Mutating a helical minibinder against a YlxR domain protein

The starting design was a 71-residue minibinder whose two helices lay across an arginine-rich face of a YlxR domain-containing protein from Mycobacteriales. All structures here were predicted, and all outcomes were calculated from their interfaces rather than measured.

Target sequence: MIQRKPSAMAHGRPDIPCGPVRTCVGCRKRELAVELLRVVAESTGNGNYAVIVDTARGLPGRGAWLHPVPQCVQQAIRRRAFTRALRITGSPDISAVVEHIGGLDVPGPPSNRTGSKEHEHTVKSR

Starting binder: NKEILYILNEMKEYYDEFFNYYYYFIYDYYKNGGKYSEKEIKEFKKEFKEEKKELKKFFKKYKKKLLYLLQ

Predicted starting complex, target first:
């Protein structure tokens, strides 16, 4: 648990990794599933969807996997990976994933992420 | 054999991940008038080629293990 081995190159060089391997939909790197968050789509009516976290990994239906870090969530949004992996359309509500990933009751400032820009004159838009 | 079924499932899962990502990009672009810049399309093509190579390596390795177990 406290040490993290490279997935396929542990001592003794097993031919096959020591557990299921999945692709992070954000960074596209393959990782042991135990290192990833499983998400599924939930219909919210009127052809709309939310992406919800499948913590127990038992929810039925098509799942997607991602590293539980903000960078991979952002990459998945940029790549439209949630809709492609989950076979849904539109712009799904991903707020549940964002909130789960870091206890994100305190989301980072969206307009000041780089710090090289000037002031946050649009900080009120979220 | 549980190990054989496990290996087959891993091969299926990786193939499905690859197919869903790249097939539905193409479907969205052509069927739904998806709006992608030339830069985004170029990055997609490069990514597709690289991930296809990785998928082939994965299948070669897992197929070899599968055939060994079937002896």
């Amino acid at each position: 648990m406290i040490q993290r081995k490279p997935s396929a190159m542990a001592h003794g060089r097993p031919d096959i990794p020591c557990g299921p391997v999945r692709t992070c939909v954000g960074c596209r790197k393959r990782e042991l599933a135990v290192e990833l968050l499983r998400v599924v789509a939930e219909s919210t009516g009127n052809g709309n969807y939310a992406v919800i976290v499948d913590t127990a990994r038992g929810l039925p239906g098509r799942g997607a996997w991602l590293h539980p870090v903000p960078q991979c969530v952002q990459q998945a949004i940029r790549r439209r990976a949630f809709t492609r992996a989950l076979r849904i359309t539109g712009s799904p509500d991903i707020s549940a994933v964002v909130e789960h990933i870091g206890g994100l009751d305190v989301p980072g400032p969206p307009s000041n992420r780089t710090g090289s820009k000037e002031h946050e004159h649009t900080v009120k838009s979220r | 054999n549980k190990e054989i079924l496990y290996i087959l499932n891993e091969m299926k899962e990786y193939y499905d991940e690859f197919f869903n990502y790249y097939y539905y990009f193409i479907y969205d672009y052509y069927k739904n008038g998806g709006k992608y810049s030339e830069k985004e399309i170029k990055e997609f093509k490069k990514e597709f080629k690289e991930e296809k190579k990785e998928l082939k390596k994965f299948f070669k390795k897992y197929k070899k293990k599968l055939l060994y177990l079937l002896q």

The binder's first helix followed the target from Gly19 to Thr23 and continued toward its Arg84 and Arg87. The second offered glutamates to target Arg78, Arg79 and Arg28, then passed the target loop around Ile16. Below, mutated residues are always the binder's, and the partners they touch are the target's.

The first candidate was Lys35→Leu/Glu43→Asp. Lys35, in the connecting loop, grazed target Arg80, while Glu43 on the second helix formed a salt bridge with Arg78. Predicted affinity stayed about level, and the start remained the baseline. Neither new residue made a lasting contact, suggesting that this bridge was dispensable.

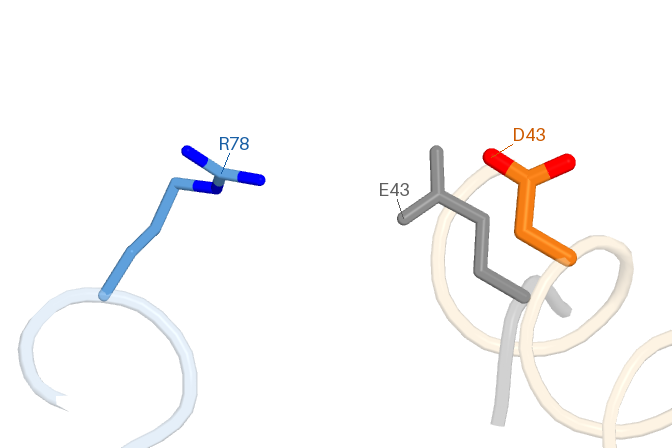
Glu43→Asp beside target Arg78, with the old side chain gray, the new one orange and target residues blue. These views use one predicted model apiece and draw its polar contacts as dashes; the text counts only contacts that most of the models share.

Glu13→Arg/Phe25→Val changed first-helix residues that rested against target Arg22 and Arg84, respectively. The modelled interaction got weaker. Both replacements kept those partners, but Arg13 put positive charge beside Arg22, and binder Glu17 stopped packing against Thr23. Repulsion was a plausible cause, though the smaller valine could have contributed.

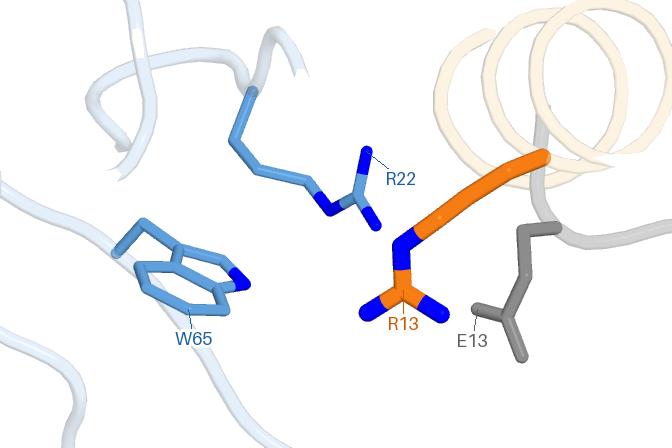
Glu13→Arg with target Arg22 and Trp65.

Next came Tyr36→Leu/Tyr62→Leu. Tyr36 in the loop hydrogen-bonded to target Arg80 and Arg84, and Tyr62 on the second helix leaned on Ile16. The pair was predicted to be harmless, but was not adopted. Neither leucine held onto the target, and the binder shifted, its Tyr21 gaining a backbone hydrogen bond to Arg84. That may have offset the losses.

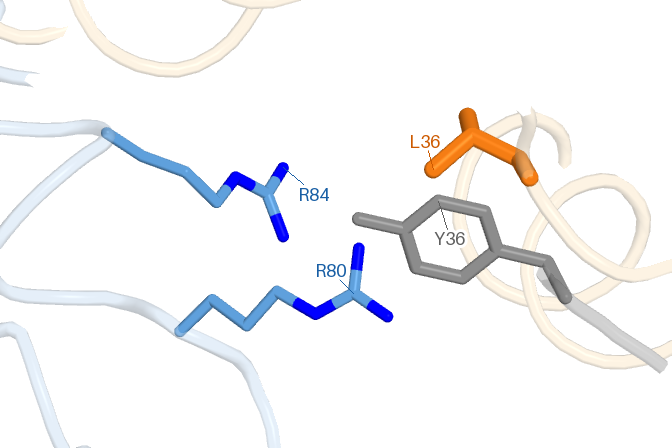
Tyr36→Leu with target Arg80 and Arg84.

Glu10→Arg/Glu51→Gln removed an acid from each helix. Glu10 touched target Pro20, hydrogen-bonded to the Val21 backbone and paired with Arg22, while Glu51 paired with Arg28. Predicted affinity was lower. The binder moved, with Arg10 reaching the Gly19 backbone and Gln51 still against Arg28. Losing the salt bridges probably outweighed the new contacts.

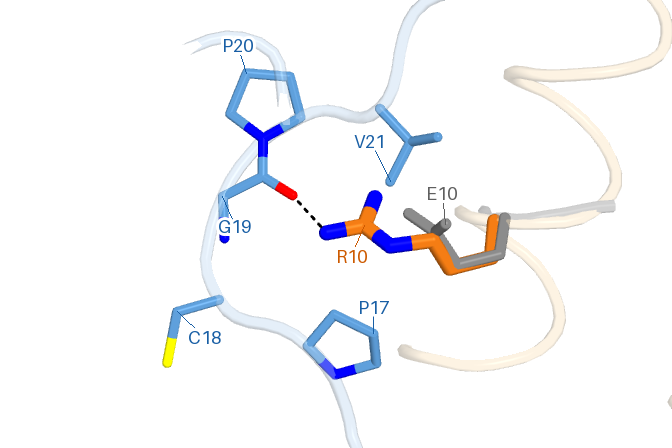
Glu10→Arg near target Pro17 through Val21, with the old binder overlaid on the new pose.

In Phe25→Val/Glu43→Lys, the residues replaced were the ring against target Arg84 and the acid paired with Arg78. The modelled interaction hardly changed, and the baseline stood. Val25 had no steady partner and Lys43 sat near the like-charged Arg79, so neither position seemed essential. This also made Arg13 the likelier problem in the earlier valine candidate.

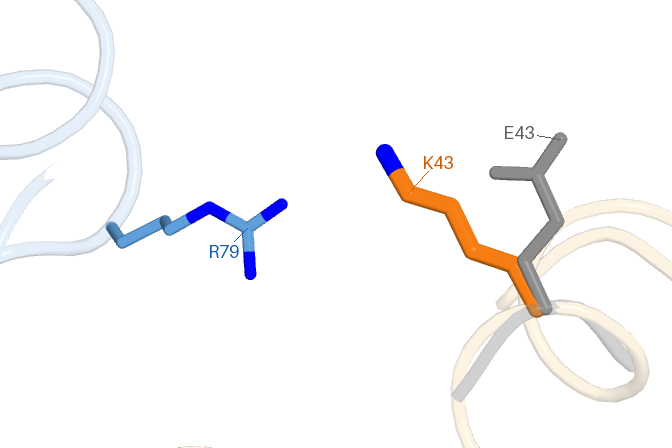
Glu43→Lys near target Arg79, with the old binder overlaid on the new pose.

Tyr22→Leu/Phe58→Asn replaced an aromatic on each helix, which only brushed target Arg28 and Arg30, respectively. This was predicted to be harmful. Neither replacement engaged the target, and binder Phe25, Glu43 and Lys61 lost contacts. Such faint original contacts explain little, though the rings may have supported the binder's own helix packing.

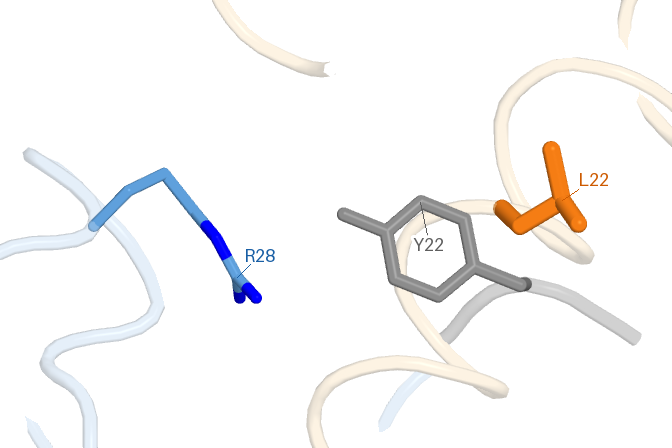
Tyr22→Leu beside target Arg28.

Tyr14→Asp/Tyr62→Ile exchanged the first-helix ring lying against target Arg30 and the second-helix ring against Ile16. Predicted affinity was far lower. The binder could not be placed reliably, leaving no contacts to interpret. Adding an acid near an arginine was evidently not enough to make up for removing these rings.

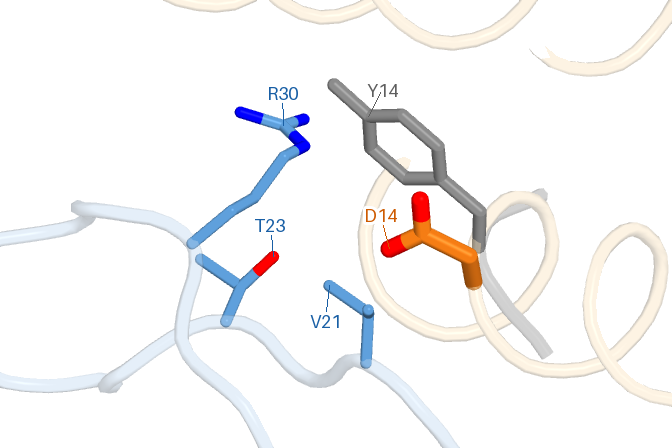
Tyr14→Asp with target Val21, Thr23 and Arg30.

Glu10→Asp/Asn20→Tyr shortened the acid at target Val21 and Arg22 and replaced a first-helix hydrogen-bond partner of Arg87. The modelled interaction became much weaker. In a shifted pose, Asp10 paired with Arg30 instead, and Tyr20 lay against Arg87. Aspartate keeps the charge but is one carbon shorter, so it may have fitted the original site less well.

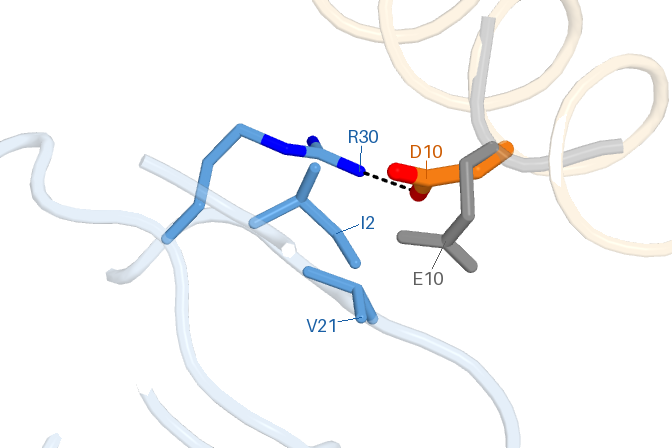
Glu10→Asp with target Ile2, Val21 and Arg30, the old binder overlaid on the new pose.

With Glu10→Arg/Tyr62→Lys, positive side chains replaced the partners of target Arg22 and Ile16. Predicted affinity dropped. The binder shifted, Arg10 only skimmed Gly19 to Val21, and neither Lys62 nor binder Lys65 held Ile16. Extra positive charge probably suited this basic surface poorly.

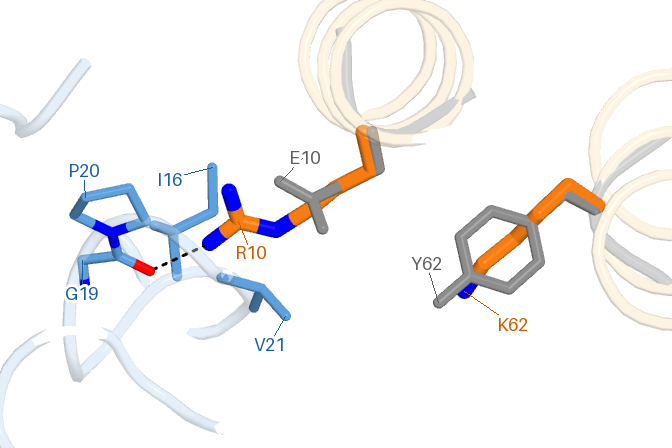
Glu10→Arg/Tyr62→Lys with target Ile16 and Gly19 to Val21, the old binder overlaid on the new pose.

Glu10→Asp/Tyr62→Leu revisited the same partners of target Arg22 and Ile16. The combination was predicted to be very harmful, and no dependable binding arrangement emerged. Since Leu62 had been tolerated alongside Leu36, suspicion fell mainly on the shortened acid.

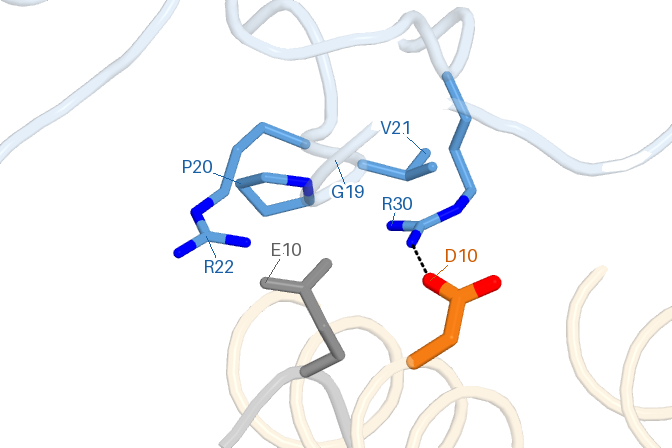
Glu10→Asp with target Gly19 to Arg22 and Arg30.

Glu10→Ile/Tyr36→Glu put a hydrocarbon in place of the acid at target Arg22, and an acid in place of the tyrosine bonded to Arg80 and Arg84. The modelled interaction weakened sharply. In the altered pose, Ile10 merely grazed Arg30 and Glu36 grazed Arg80. An isoleucine side chain can form neither a hydrogen bond nor a salt bridge, which likely mattered here.

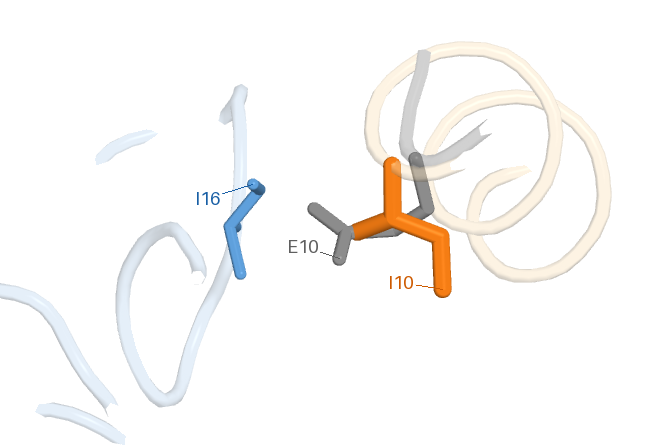
Glu10→Ile with target Ile16, the old binder overlaid on the new pose.

Another candidate, Glu10→Lys/Tyr14→Phe, reversed the charge facing target Arg22 and took the hydroxyl off the ring against Arg30. Predicted affinity fell steeply. Phe14 stayed on Arg30, but the binder moved and Lys10 bonded to the Gly19 backbone. With the ring contact preserved, the charge reversal looked the more likely cause.

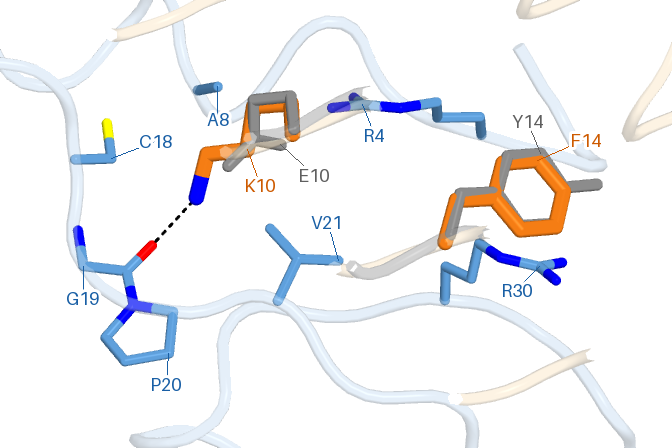
Glu10→Lys/Tyr14→Phe near target Gly19, Val21 and Arg30, the old binder overlaid on the new pose.

Glu10→Gln/Tyr14→Gln swapped those same partners of target Arg22 and Arg30 for neutral amides. The result was a much weaker modelled interaction. Gln10 kept the Pro20 and Val21 contacts without the salt bridge, while Gln14 hydrogen-bonded to Arg30 and the Val21 backbone. Binder Glu17 and Glu43 also lost salt bridges, so reduced charge pairing may have been responsible, even though Glu13 gained a bridge to Arg22.

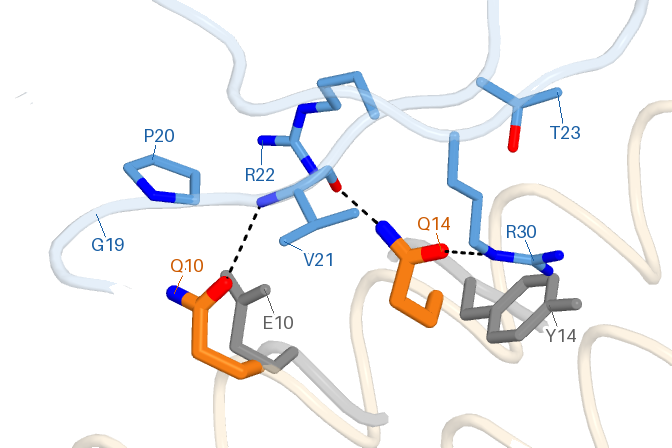
Glu10→Gln/Tyr14→Gln with target Gly19 to Thr23 and Arg30.

Tyr6→His/Glu13→Leu altered the early part of the first helix, where Tyr6 touched target Pro20 and bonded to the Gly19 backbone, and Glu13 lay against Arg22. Predicted affinity declined. His6 bonded to the Pro17 backbone instead, Leu13 scarcely reached Arg22, and binder Glu17 no longer packed against that arginine. Looser packing around Pro20 and Arg22 was a reasonable explanation.

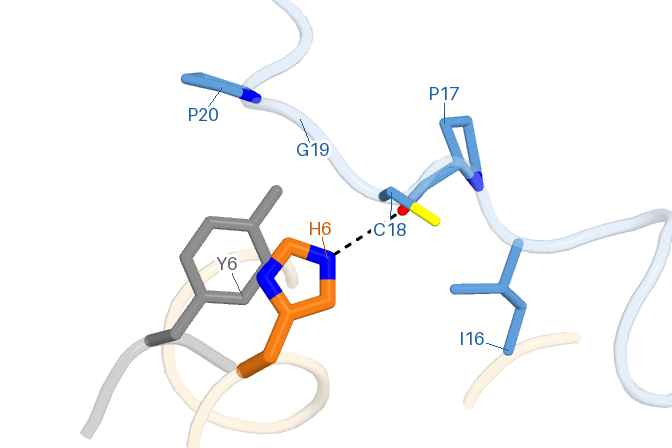
Tyr6→His with target Ile16 through Pro20.

On the second helix, Glu47→Asp/Lys65→Tyr changed the acid paired with target Arg79 and the lysine resting on Ile16. The modelled interaction got stronger, and this became the baseline. Asp47 kept its bridge, while Tyr65 spread over Arg13, Pro14 and Ile16 and hydrogen-bonded to Arg13. Aromatic rings pack well against proline and arginine, making tyrosine the likelier contributor, although neither mutation was tested alone.

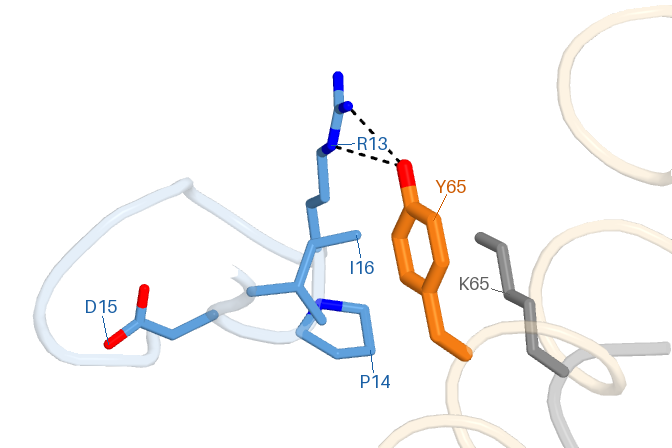
Lys65→Tyr with target Arg13 through Ile16.

From there, Tyr14→Gln/Phe44→Glu replaced the ring against target Arg30 and a second-helix phenylalanine with no regular target partner. This was predicted to be helpful, and both were carried into the baseline. Gln14 hydrogen-bonded to Arg30, and Glu44 bridged Arg79 and Arg84. Binder Tyr21, Tyr24 and Phe58 gained contacts, though Tyr6, Glu17 and Tyr36 lost some. The added acid plausibly satisfied a cluster of positive charge. Gln14's presence here also pointed to Gln10 as the trouble in the double-glutamine candidate.

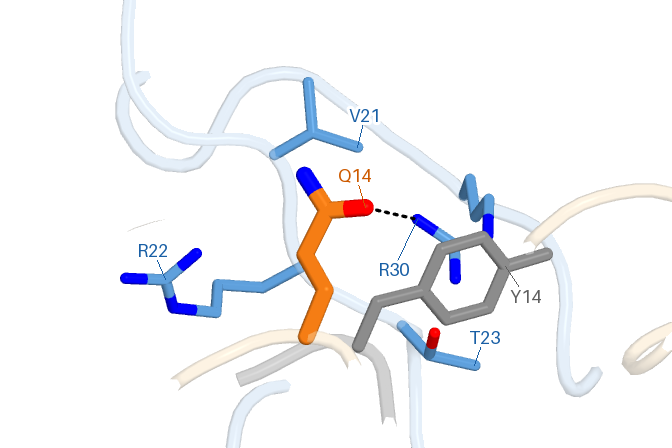
Tyr14→Gln with target Val21 to Thr23 and Arg30.

Glu10→Gln/Glu51→Asp neutralized the acid paired with target Arg22 and shortened the one against Arg28. Predicted affinity was much lower than the updated baseline's. Gln10 retained only its Val21 backbone bond, Asp51 bridged Arg28 and Arg30, and binder Glu17 lost its hydrogen bonds to Thr23. Removing the charge may have loosened the first helix's hold along that strand.

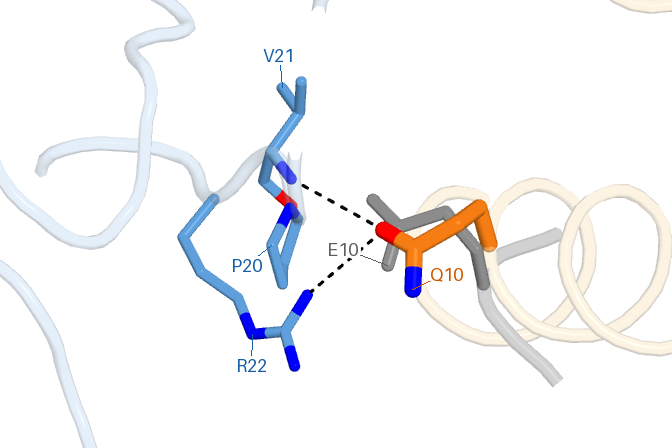
Glu10→Gln with target Pro20, Val21 and Arg22.

Glu10→Asp/Glu13→Pro changed neighboring glutamates that both touched target Arg22. The modelled interaction was greatly weakened. Both replacements kept the old contacts, so those alone did not explain it, but binder Glu17 lost part of its grip on Thr23. Proline may have strained the helix, and the shorter aspartate may have reached its partners only at a cost nearby.

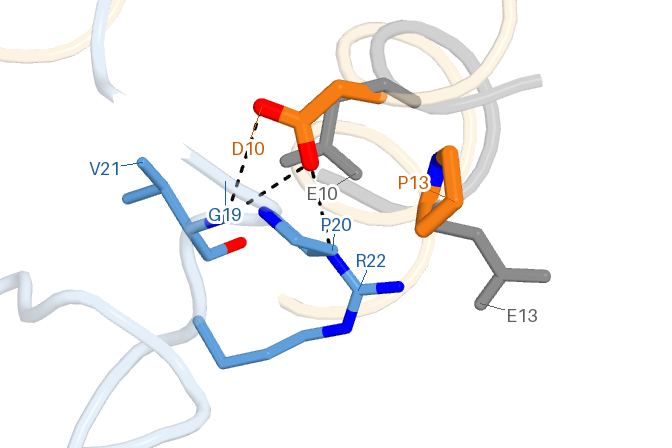
Glu10→Asp/Glu13→Pro with target Gly19 through Arg22.

Glu44→Asp/Glu51→Asp shortened the acid spanning target Arg79 and Arg84 and the one paired with Arg28. Predicted affinity went down. Asp44 reached only Arg84, Asp51 bridged Arg28 and Arg30 but gave up its packing, and binder Tyr21 and Phe58 lost contacts. Glutamate's extra length probably helped at one or both sites.

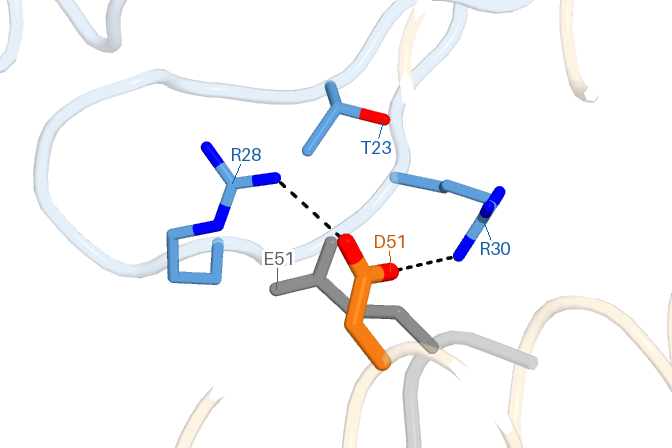
Glu51→Asp with target Thr23, Arg28 and Arg30.

The best design overall was Tyr14→Gln/Phe44→Glu/Glu47→Asp/Lys65→Tyr, with a confidently modelled interface and far higher predicted affinity than the start.

Final binder: NKEILYILNEMKEQYDEFFNYYYYFIYDYYKNGGKYSEKEIKEEKKDFKEEKKELKKFFKKYKKYLLYLLQ

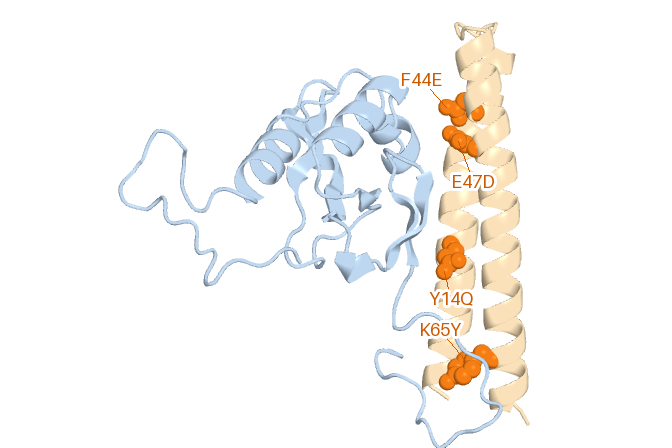
The final complex, with the target pale blue, the binder pale orange and the mutated side chains as orange spheres.

Against this target, the predictions favored acids long enough to reach its arginines. The clearest case was binder Glu10, at target Pro20, Val21 and Arg22: every candidate replacing it fared worse, although each carried a second mutation. Binder Glu13 and Glu17 continued that hold along Arg22 and Thr23. On the second helix, the favored arrangement had Glu44 between target Arg79 and Arg84, an acid at position 47 facing Arg79, and Glu51 against Arg28.

The predictions also favored aromatic packing around those charges, with binder Tyr6 on target Pro20, Tyr21 against Arg28 and Arg84, Phe58 against Pro17, Val21 and Arg30, and Tyr65 on the Arg13 to Ile16 loop. Binder position 14 could meet Arg30 with tyrosine or glutamine, while positions 25, 35, 36 and 43 appeared forgiving. The models argued against positive charge near target Arg22, proline within the first helix, stripping the rings from binder positions 22 and 58 together, and assuming that aspartate can always stand in for glutamate.